# A minibinder against peptide chain release factor 2, mutation by mutation

The target is peptide chain release factor 2 from Roseobacter denitrificans, a protein that ends translation at stop codons. The binding site spans several β-strands, with neighbouring loops and a helical stretch, and offers a mix of aromatic, polar and charged side chains.

Target sequence: MRADVQNTIEKIQKSLDLLAQRLDVETAPYRLEEFNARVEDPTLWDDPDAAQKLMRERQMLVDAMATHDSIKQEMADNIELIELGEMEDDADVVSDAENALRALEETAAKKELEALLDGEADSNDTFLEVNAGAGGTESCDWASMLARMYVRWAEKKGYKVELQSMSDGDEAGIKSATYKITGLNAYGWLKSESGVHRLVRISPFDSAAKRHTSFSSVWVYPVVDDNIDIEVNPADIRIDTYRSSGAGGQHVNTTDSAVRITHHPTGIVVTSSEKSQHQNRDIAMKALKSRLYQLELDRRNAAINEAHENKGDAGWGNQIRSYVLQPYQMVKDLRTNFETSDTKGVLDGDLDGFMAATLALDASGKTRAEAQNG

The starting binder has 65 residues in three helices: HLTFQQRYYQGMQELFQQFFAAMEEAVAENDDEDLDVDEKYDAFFASETLRQFNQRRKDFLRSIR

The two are predicted to dock like this:
């Protein structure tokens, strides 16, 4: 067996060992059996929030086990094919198996990175906003190009994309757009796209055909759902009921069905003015939890940004990626130094290399912290 | 009146718009004949204004807690 193929096998095995460690592969079948028993409990859906959390946790375990087992089996199968091909002097069988192992190395590395999308918000749906910078029609066109790029990426990944709002540019493009992107890990993949994106090209809107530089911002934040464990201490809140001013039709304007919740430690106030007091309490409590959840995410994001600041200014106003279309073709991420000359592919949504490089940077920091604590 | 997410979005958009406006003004006022436009942008991004913007972002995040 060739030395470069042995190195590939060792890299796949290293990825399998890390996946097995994060999965806790010795206890995984036992934990799955426990999940299965809890799913079959007829009282499970008496608490729908707990039921949804359980189902999500079970599915994450099933998927992690399947991934680990699939990579392990494919490696073993191709090693056997190499041994058989060498014994039978069949160069085509050996070459095909070696190529399959090289492809598997890339797959295993990607799955290792995906296993590190374990932040509390990383599994969430996300909002993505694109805003044109100053500079008129060129910046608005750039914003529309970025919006298309992310929509294309999301659709290729199988995410559901819903336009929430849009403000058109005066002559072309967009001033801003907001999308909701729904699917597992949408926020985790997109969170590091927040920042300033620079375009350098010969502008089609400049009569002198001069090279232009324009900027747009991308802002990514998670959709809050009921599976987040924000526990609200009842002693920290005050719940008031009051009469809504005509909301919900004429039939309810004389009852105290509207609800206000005040969270004393943060000063957050949320209200709901639908027809039912029970519904309004639930809506207002979810709104409070959503706001408390976003505060915690902002705290964590600030800590992450401080950890990256020594490589350049990691603040949200920094340029994170430069897209040069003329006189040469280059897309370069300024945080990771990952680059490609395939500008058309990137603007068509081919972002995986950039996202993998950013996740690898974050994972290296997290992995070192876990080793120190272990 | 506005939700936390709407206030967060509005505030961040205003900060980016103010930052971009300051950037274009600084580049337009840069008279260094040895620099092309891209070099003037690079000089701005190396300036203290970026650090000031990051501090304003931090202050804004505290104000909406």
């Amino acid at each position: 067996m060739r030395a470069d193929v042995q190195n590939t096998i060792e890299k796949i095995q290293k990825s399998l060992d890390l996946l097995a460690q994060r999965l806790d592969v010795e206890t995984a079948p036992y934990r799955l059996e426990e999940f299965n028993a809890r799913v079959e409990d007829p009282t499970l859906w008496d608490d729908p929030d707990a039921a949804q959390k359980l189902m999500r946790e079970r599915q994450m375990l099933v998927d992690a086990m399947a991934t680990h087992d699939s990579i392990k089996q494919e490696m073993a199968d191709n090693i056997e094919l190499i041994e058989l091909g060498e014994m039978e002097d069949d160069a085509d069988v050996v070459s095909d198996a070696e190529n399959a192992l090289r492809a598997l190395e890339e797959t295993a590395a990607k799955k290792e990175l995906e296993a590190l999308l374990d932040g509390e918000a990383d599994s969430n749906d996300t909002f993505l906003e694109v805003n044109a910078g100053a500079g008129g029609t060129e910046s608005c066109d750039w914003a529309s190009m970025l919006a298309r790029m992310y929509v294309r990426w999301a659709e290729k990944k199988g995410y559901k994309v819903e336009l929430q709002s849009m403000s058109d540019g005066d002559e072309a493009g967009i001033k801003s757009a907001t999308y909701k992107i729904t699917g597992l890990n949408a926020y985790g993949w997109l969170k590091s796209e927040s920042g300033v994106h620079r375009l350098v090209r010969i502008s089609p809107f400049d009569s002198a055909a001069k090279r232009h530089t324009s900027f747009s911002s991308v802002w990514v934040y998670p959709v809050v759902d009921d599976n987040i464990d924000i526990e609200v201490n009842p002693a920290d809140i005050r719940i008031d009921t009051y009469r809504s001013s005509g909301a919900g039709g004429q039939h309810v304007n004389t009852t105290d069905s509207a609800v206000r919740i005040t969270h004393h430690p943060t000063g957050i106030v949320v209200t709901s003015s639908e027809k039912s007091q029970h519904q309004n309490r639930d809506i207002a409590m979810k709104a409070l939890k959503s706001r408390l959840y976003q505060l915690e995410l902002d705290r964590r994001n600030a800590a992450i940004n401080e950890a990256h600041e020594n490589k350049g200014d990691a603040g949200w106003g920094n340029q994170i990626r430069s897209y040069v279309l003329q006189p040469y073709q280059m897309v370069k991420d300024l945080r990771t130094n990952f680059e490609t000359s395939d500008t058309k592919g990137v603007l068509d949504g081919d972002l995986d290399g950039f996202m993998a490089a950013t996740l690898a940077l974050d994972a290296s920091g997290k992995t070192r912290a876990e080793a120190q604590n272990g | 009146h506005l939700t936390f997410q709407q206030r967060y979005y509005q505030g961040m958009q205003e900060l980016f718009q103010q930052f971009f406006a300051a950037m274009e003004e600084a580049v337009a006022e840069n008279d260094d004949e040895d620099l092309d436009v891209d070099e003037k942008y690079d000089a701005f991004f190396a300036s203290e204004t970026l650090r000031q913007f990051n501090q304003r972002r931090k202050d804004f995040l505290r104000s909406i807690r």

Each step makes one mutation in the parent, meaning the best design so far. All structures and changes in binding described here come from computation, not from measurement.

## Step 1: F45V

F45V decreases predicted affinity. In the parent, Phe45 of the binder's second helix rests against target Phe215 and Gln319. The valine variant cannot be placed reliably on the target, so its contacts are unknown, but a short, branched side chain probably cannot span the same space.

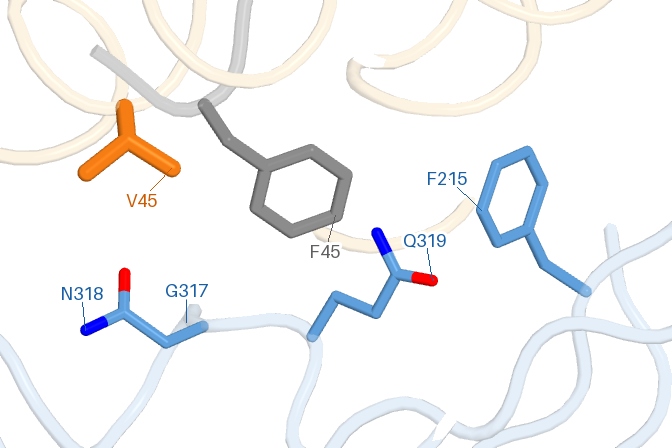
F45V beside target Phe215 and Gln319, with the old side chain gray, the new one orange and target residues blue. These views use one predicted model apiece and draw its polar contacts as dashes; only those that persist from model to model count as bonds in the text.

## Step 2: M23I

M23I brings a predicted loss. Met23, in the binder's first helix, also touches target Phe215, and with isoleucine no dependable bound arrangement emerges. Both residues are hydrophobic, which suggests that methionine's reach and flexibility matter here.

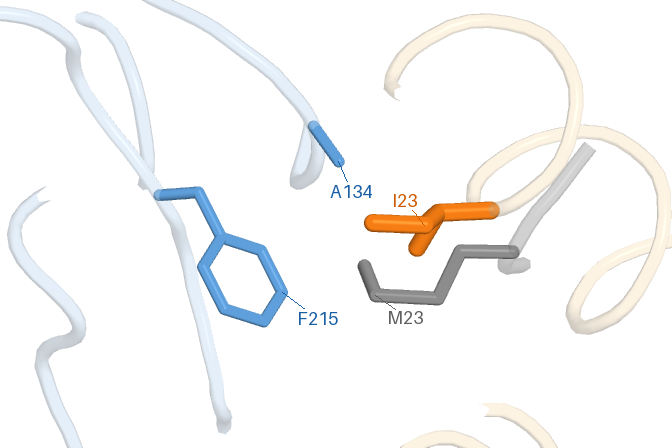
M23I with target Ala134 and Phe215.

## Step 3: F45L

With F45L, predicted affinity decreases, and the binder's placement is uncertain. Leucine is longer than valine and better suited to a helix, yet neither replaces Phe45. The likely requirement is a broad aromatic ring against target Phe215.

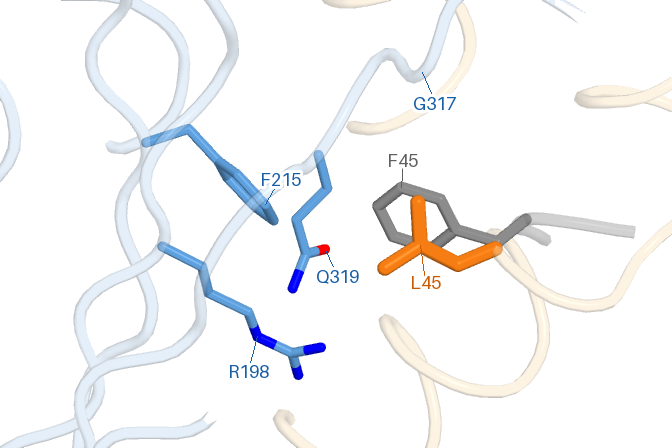
F45L with target Arg198, Phe215, Gly317 and Gln319.

## Step 4: R7D

R7D leaves predicted affinity about the same. Neither arginine nor aspartate at this first-helix position keeps a steady contact with the target, which may be why reversing the charge is tolerated. The binder shifts and its Lys58 gains a salt bridge to target Asp313, without net benefit. The mutation is not kept.

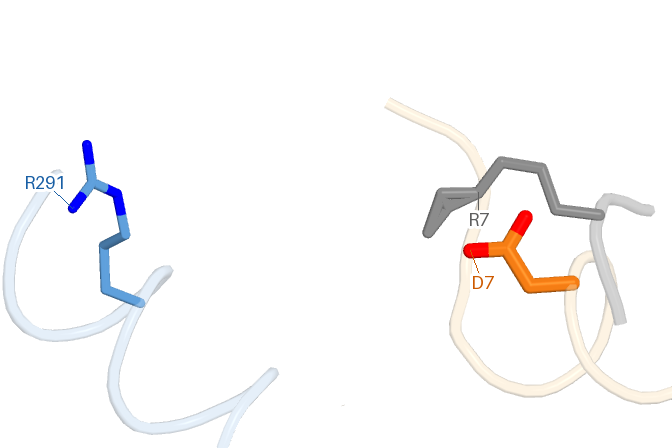
R7D with target Arg291.

## Step 5: F20H

The result of F20H is a predicted loss. Phe20, in the binder's first helix, covers a largely nonpolar patch formed by target Gly133, Ala134, Val196, Phe215 and Ser217. The variant yields no trustworthy model of the complex. Histidine's smaller ring has nitrogens that need hydrogen-bond partners when buried, so it plausibly suits this patch less well.

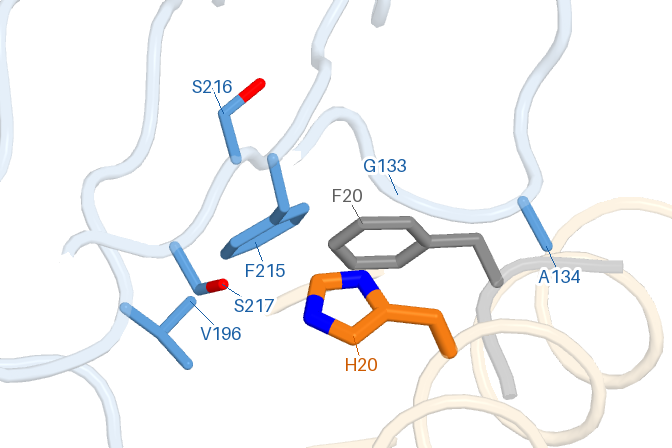
F20H with target Gly133, Ala134, Val196, Phe215 and Ser217.

## Step 6: F4Q

Predicted affinity is essentially unchanged by F4Q. Phe4, near the start of the binder's first helix, has no persistent target contact in this parent, and glutamine only grazes target Asp298 and Asn301. Little appears to be given up or gained, and the parent stays.

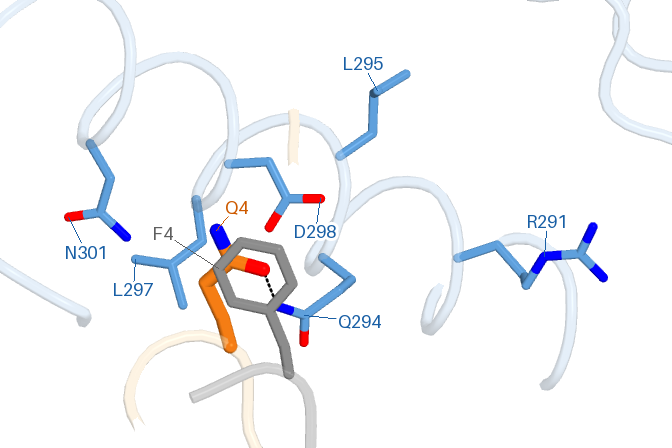
F4Q with target residues including Asp298 and Asn301.

## Step 7: F4T

F4T makes no appreciable difference to predicted binding. Threonine, like the phenylalanine it replaces, forms no lasting contact with the target. Aromatic and polar residues fare alike, so position 4 seems to contribute little in this parent, and Phe4 remains.

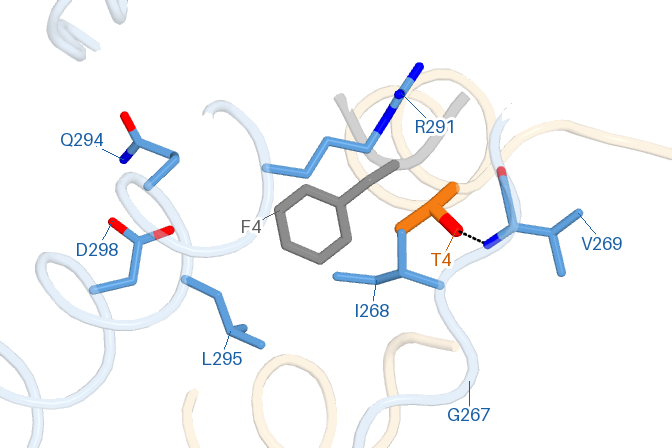
F4T with target Arg291, Gln294, Leu295 and Asp298.

## Step 8: D38K

D38K decreases predicted affinity. Asp38, in the binder's second helix, forms salt bridges with target Arg198 and Arg211 and a hydrogen bond with target Thr213, while its backbone also hydrogen-bonds to Arg198. No reliable placement is found with lysine. A positive charge beside these arginines presumably turns attraction into repulsion.

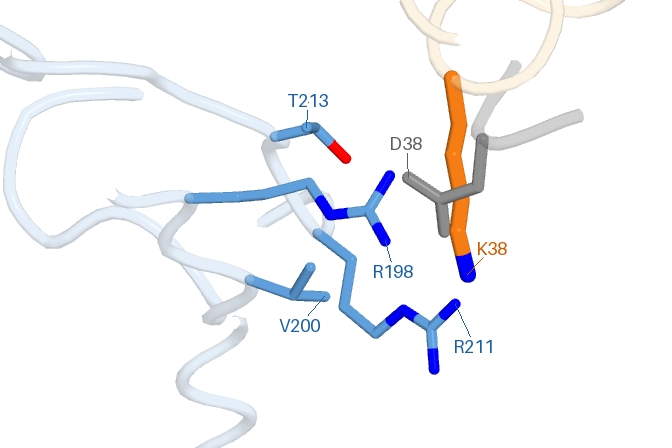
D38K with target Arg198, Arg211 and Thr213.

## Step 9: D42L

A predicted loss follows from D42L. Binder Asp42 lies one helical turn from Asp38 and also pairs with target Arg198. How the variant sits is unresolved, but leucine cannot form a salt bridge, which is the likely cost. The starting design is still the parent.

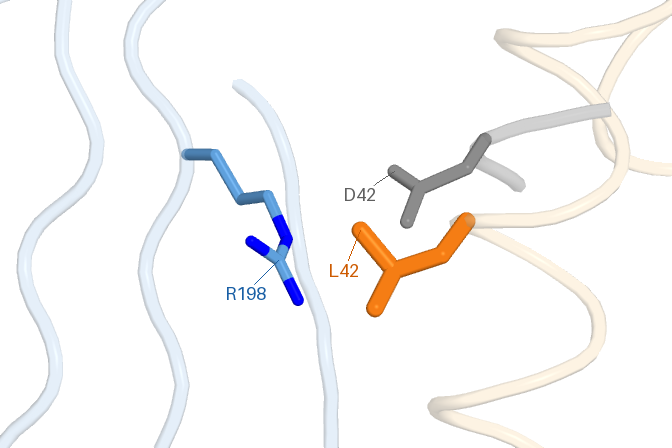
D42L with target Arg198.

## Step 10: Y9S

Y9S produces a large predicted gain. Tyr9, in the binder's first helix, lies against target Glu129 and hydrogen-bonds to target Asn131. Serine instead hydrogen-bonds directly to Glu129, and elsewhere binder Phe45 gains contact with target Val196.

A small hydroxyl side chain may suit this polar spot better than a bulky ring, letting the rest of the binder settle more closely. Y9S is carried forward.

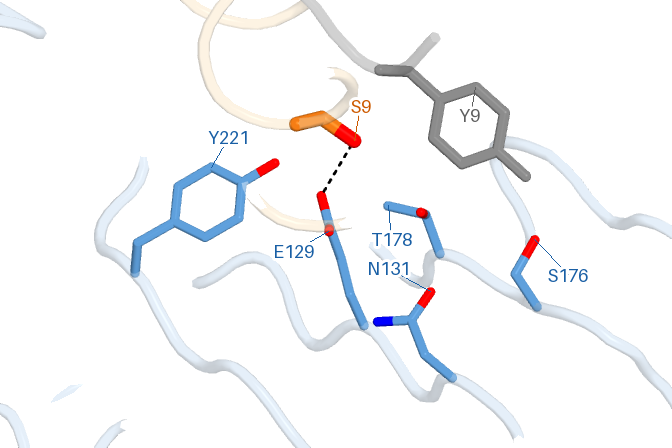
Y9S with target residues including Glu129 and Asn131.

## Step 11: R57F

Predicted affinity increases with R57F. Arg57, in the binder's third helix, touches target Trp219 and Trp316 and forms a salt bridge with target Glu309. Phenylalanine keeps only the Trp316 contact, but binder Arg62 now pairs with Glu309. Binder Leu61 also gains packing against Trp316 and a backbone hydrogen bond to target Asn305.

In exchange, target Trp219 loses its hydrogen bond with binder Tyr8 and its contact with binder Phe16. Aromatic packing on Trp316 and the new third-helix contacts apparently outweigh those losses. The parent now carries Y9S and R57F.

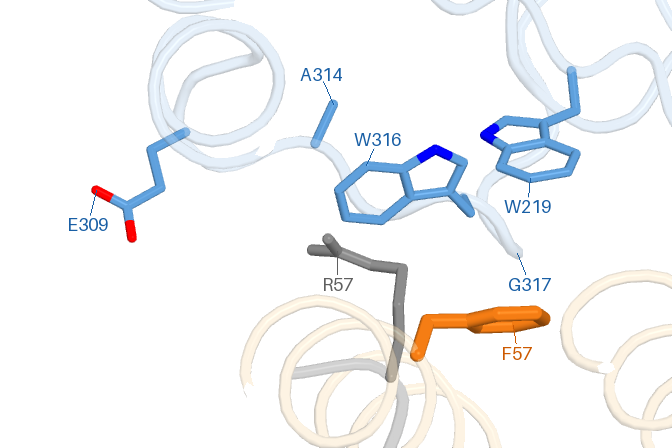
R57F with target Trp219, Glu309 and Trp316.

## Step 12: Y41L

Y41L causes a large predicted loss and is not kept. Leucine at this second-helix position touches target Thr213 and Phe215, just as tyrosine does, so the local partners alone do not explain the result.

Elsewhere, binder Tyr8 loses its hydrogen bond to target His308, binder Asp38 its backbone hydrogen bond to target Arg198, and binder Phe45 its contact with target Val196. Binder Glu24 does gain contact with target Ala134. The tyrosine ring may hold the binder in an orientation on which other interactions depend.

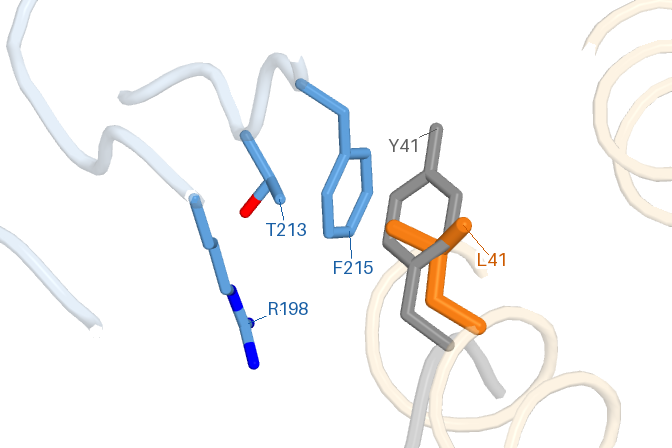
Y41L with target Arg198, Thr213 and Phe215.

## Step 13: Y8L

Y8L increases predicted affinity. Tyr8, in the binder's first helix, sits against target Trp219 and Tyr221 and hydrogen-bonds to target His308. Leucine keeps the packing but gives up the hydrogen bond, while binder Phe4 now reaches target Ile304.

A compact hydrophobic side chain may fit this aromatic surface better, and a hydrogen bond can be worth little when water competes for it. Y8L joins the parent.

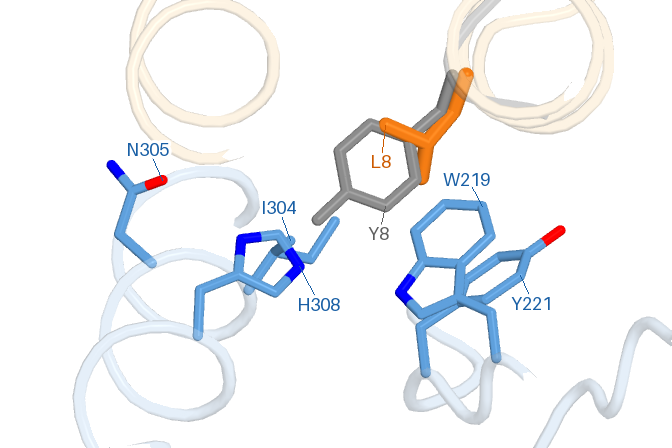
Y8L with target Trp219, Tyr221, Ile304 and His308.

## Step 14: F16R

With F16R, predicted affinity decreases. Phe16, in the binder's first helix, contacts target Ser217 and Trp316. Arginine lies against target Asn131 and Trp219 instead, and binder Met12 also loses touch with Trp316. Uncovering that tryptophan while bringing a charge among nonpolar groups probably accounts for the loss. The parent is retained.

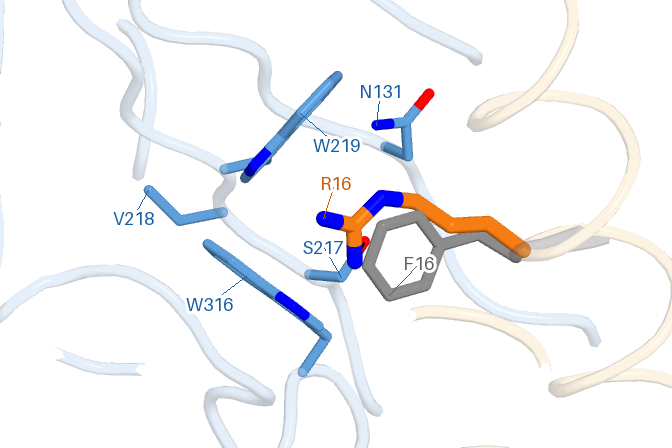
F16R with target Asn131, Ser217, Trp219 and Trp316.

## The design with Y8L, Y9S and R57F

The best design overall combines these three mutations. It shows a large predicted gain over the start, and its interface is modelled with confidence.

Final sequence: HLTFQQRLSQGMQELFQQFFAAMEEAVAENDDEDLDVDEKYDAFFASETLRQFNQRFKDFLRSIR

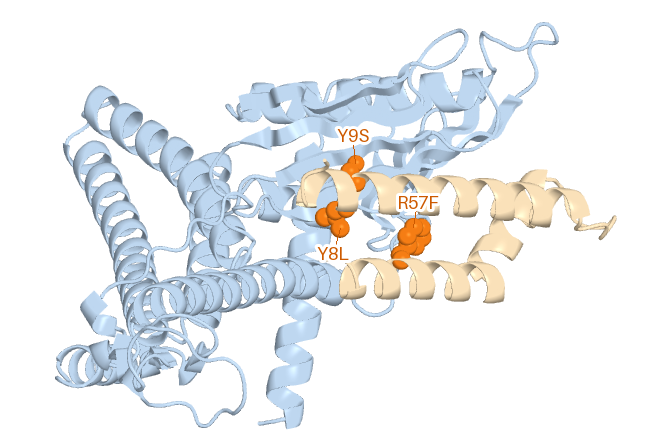
The final complex, with the target pale blue, the binder pale orange and the side chains that differ from the start as orange spheres.

## What this target wants from a binder

The predictions favor a hydrophobic cluster around target Phe215, with binder Phe20, Tyr41 and Phe45 supplying rings and Met23 a flexible chain. Beside it, they favor acidic residues at binder positions 38 and 42, facing target Arg198 and, for Asp38, Arg211.

Around target Trp219, Tyr221 and Trp316, the preference is for nonpolar side chains: leucine at binder position 8 and phenylalanine at 16 and 57. Opposite target Glu129, position 9 does better with a small hydrogen-bond donor, serine, than with tyrosine. Binder positions 4 and 7 tolerate the substitutions tried in the starting design, although Phe4 joins the final interface and may be less free there.

The predictions argue against replacing the binder's rings at 41 and 45 with aliphatic side chains, putting isoleucine at 23, removing the negative charge at 38 or 42, or placing polar or charged residues at 16 and 20.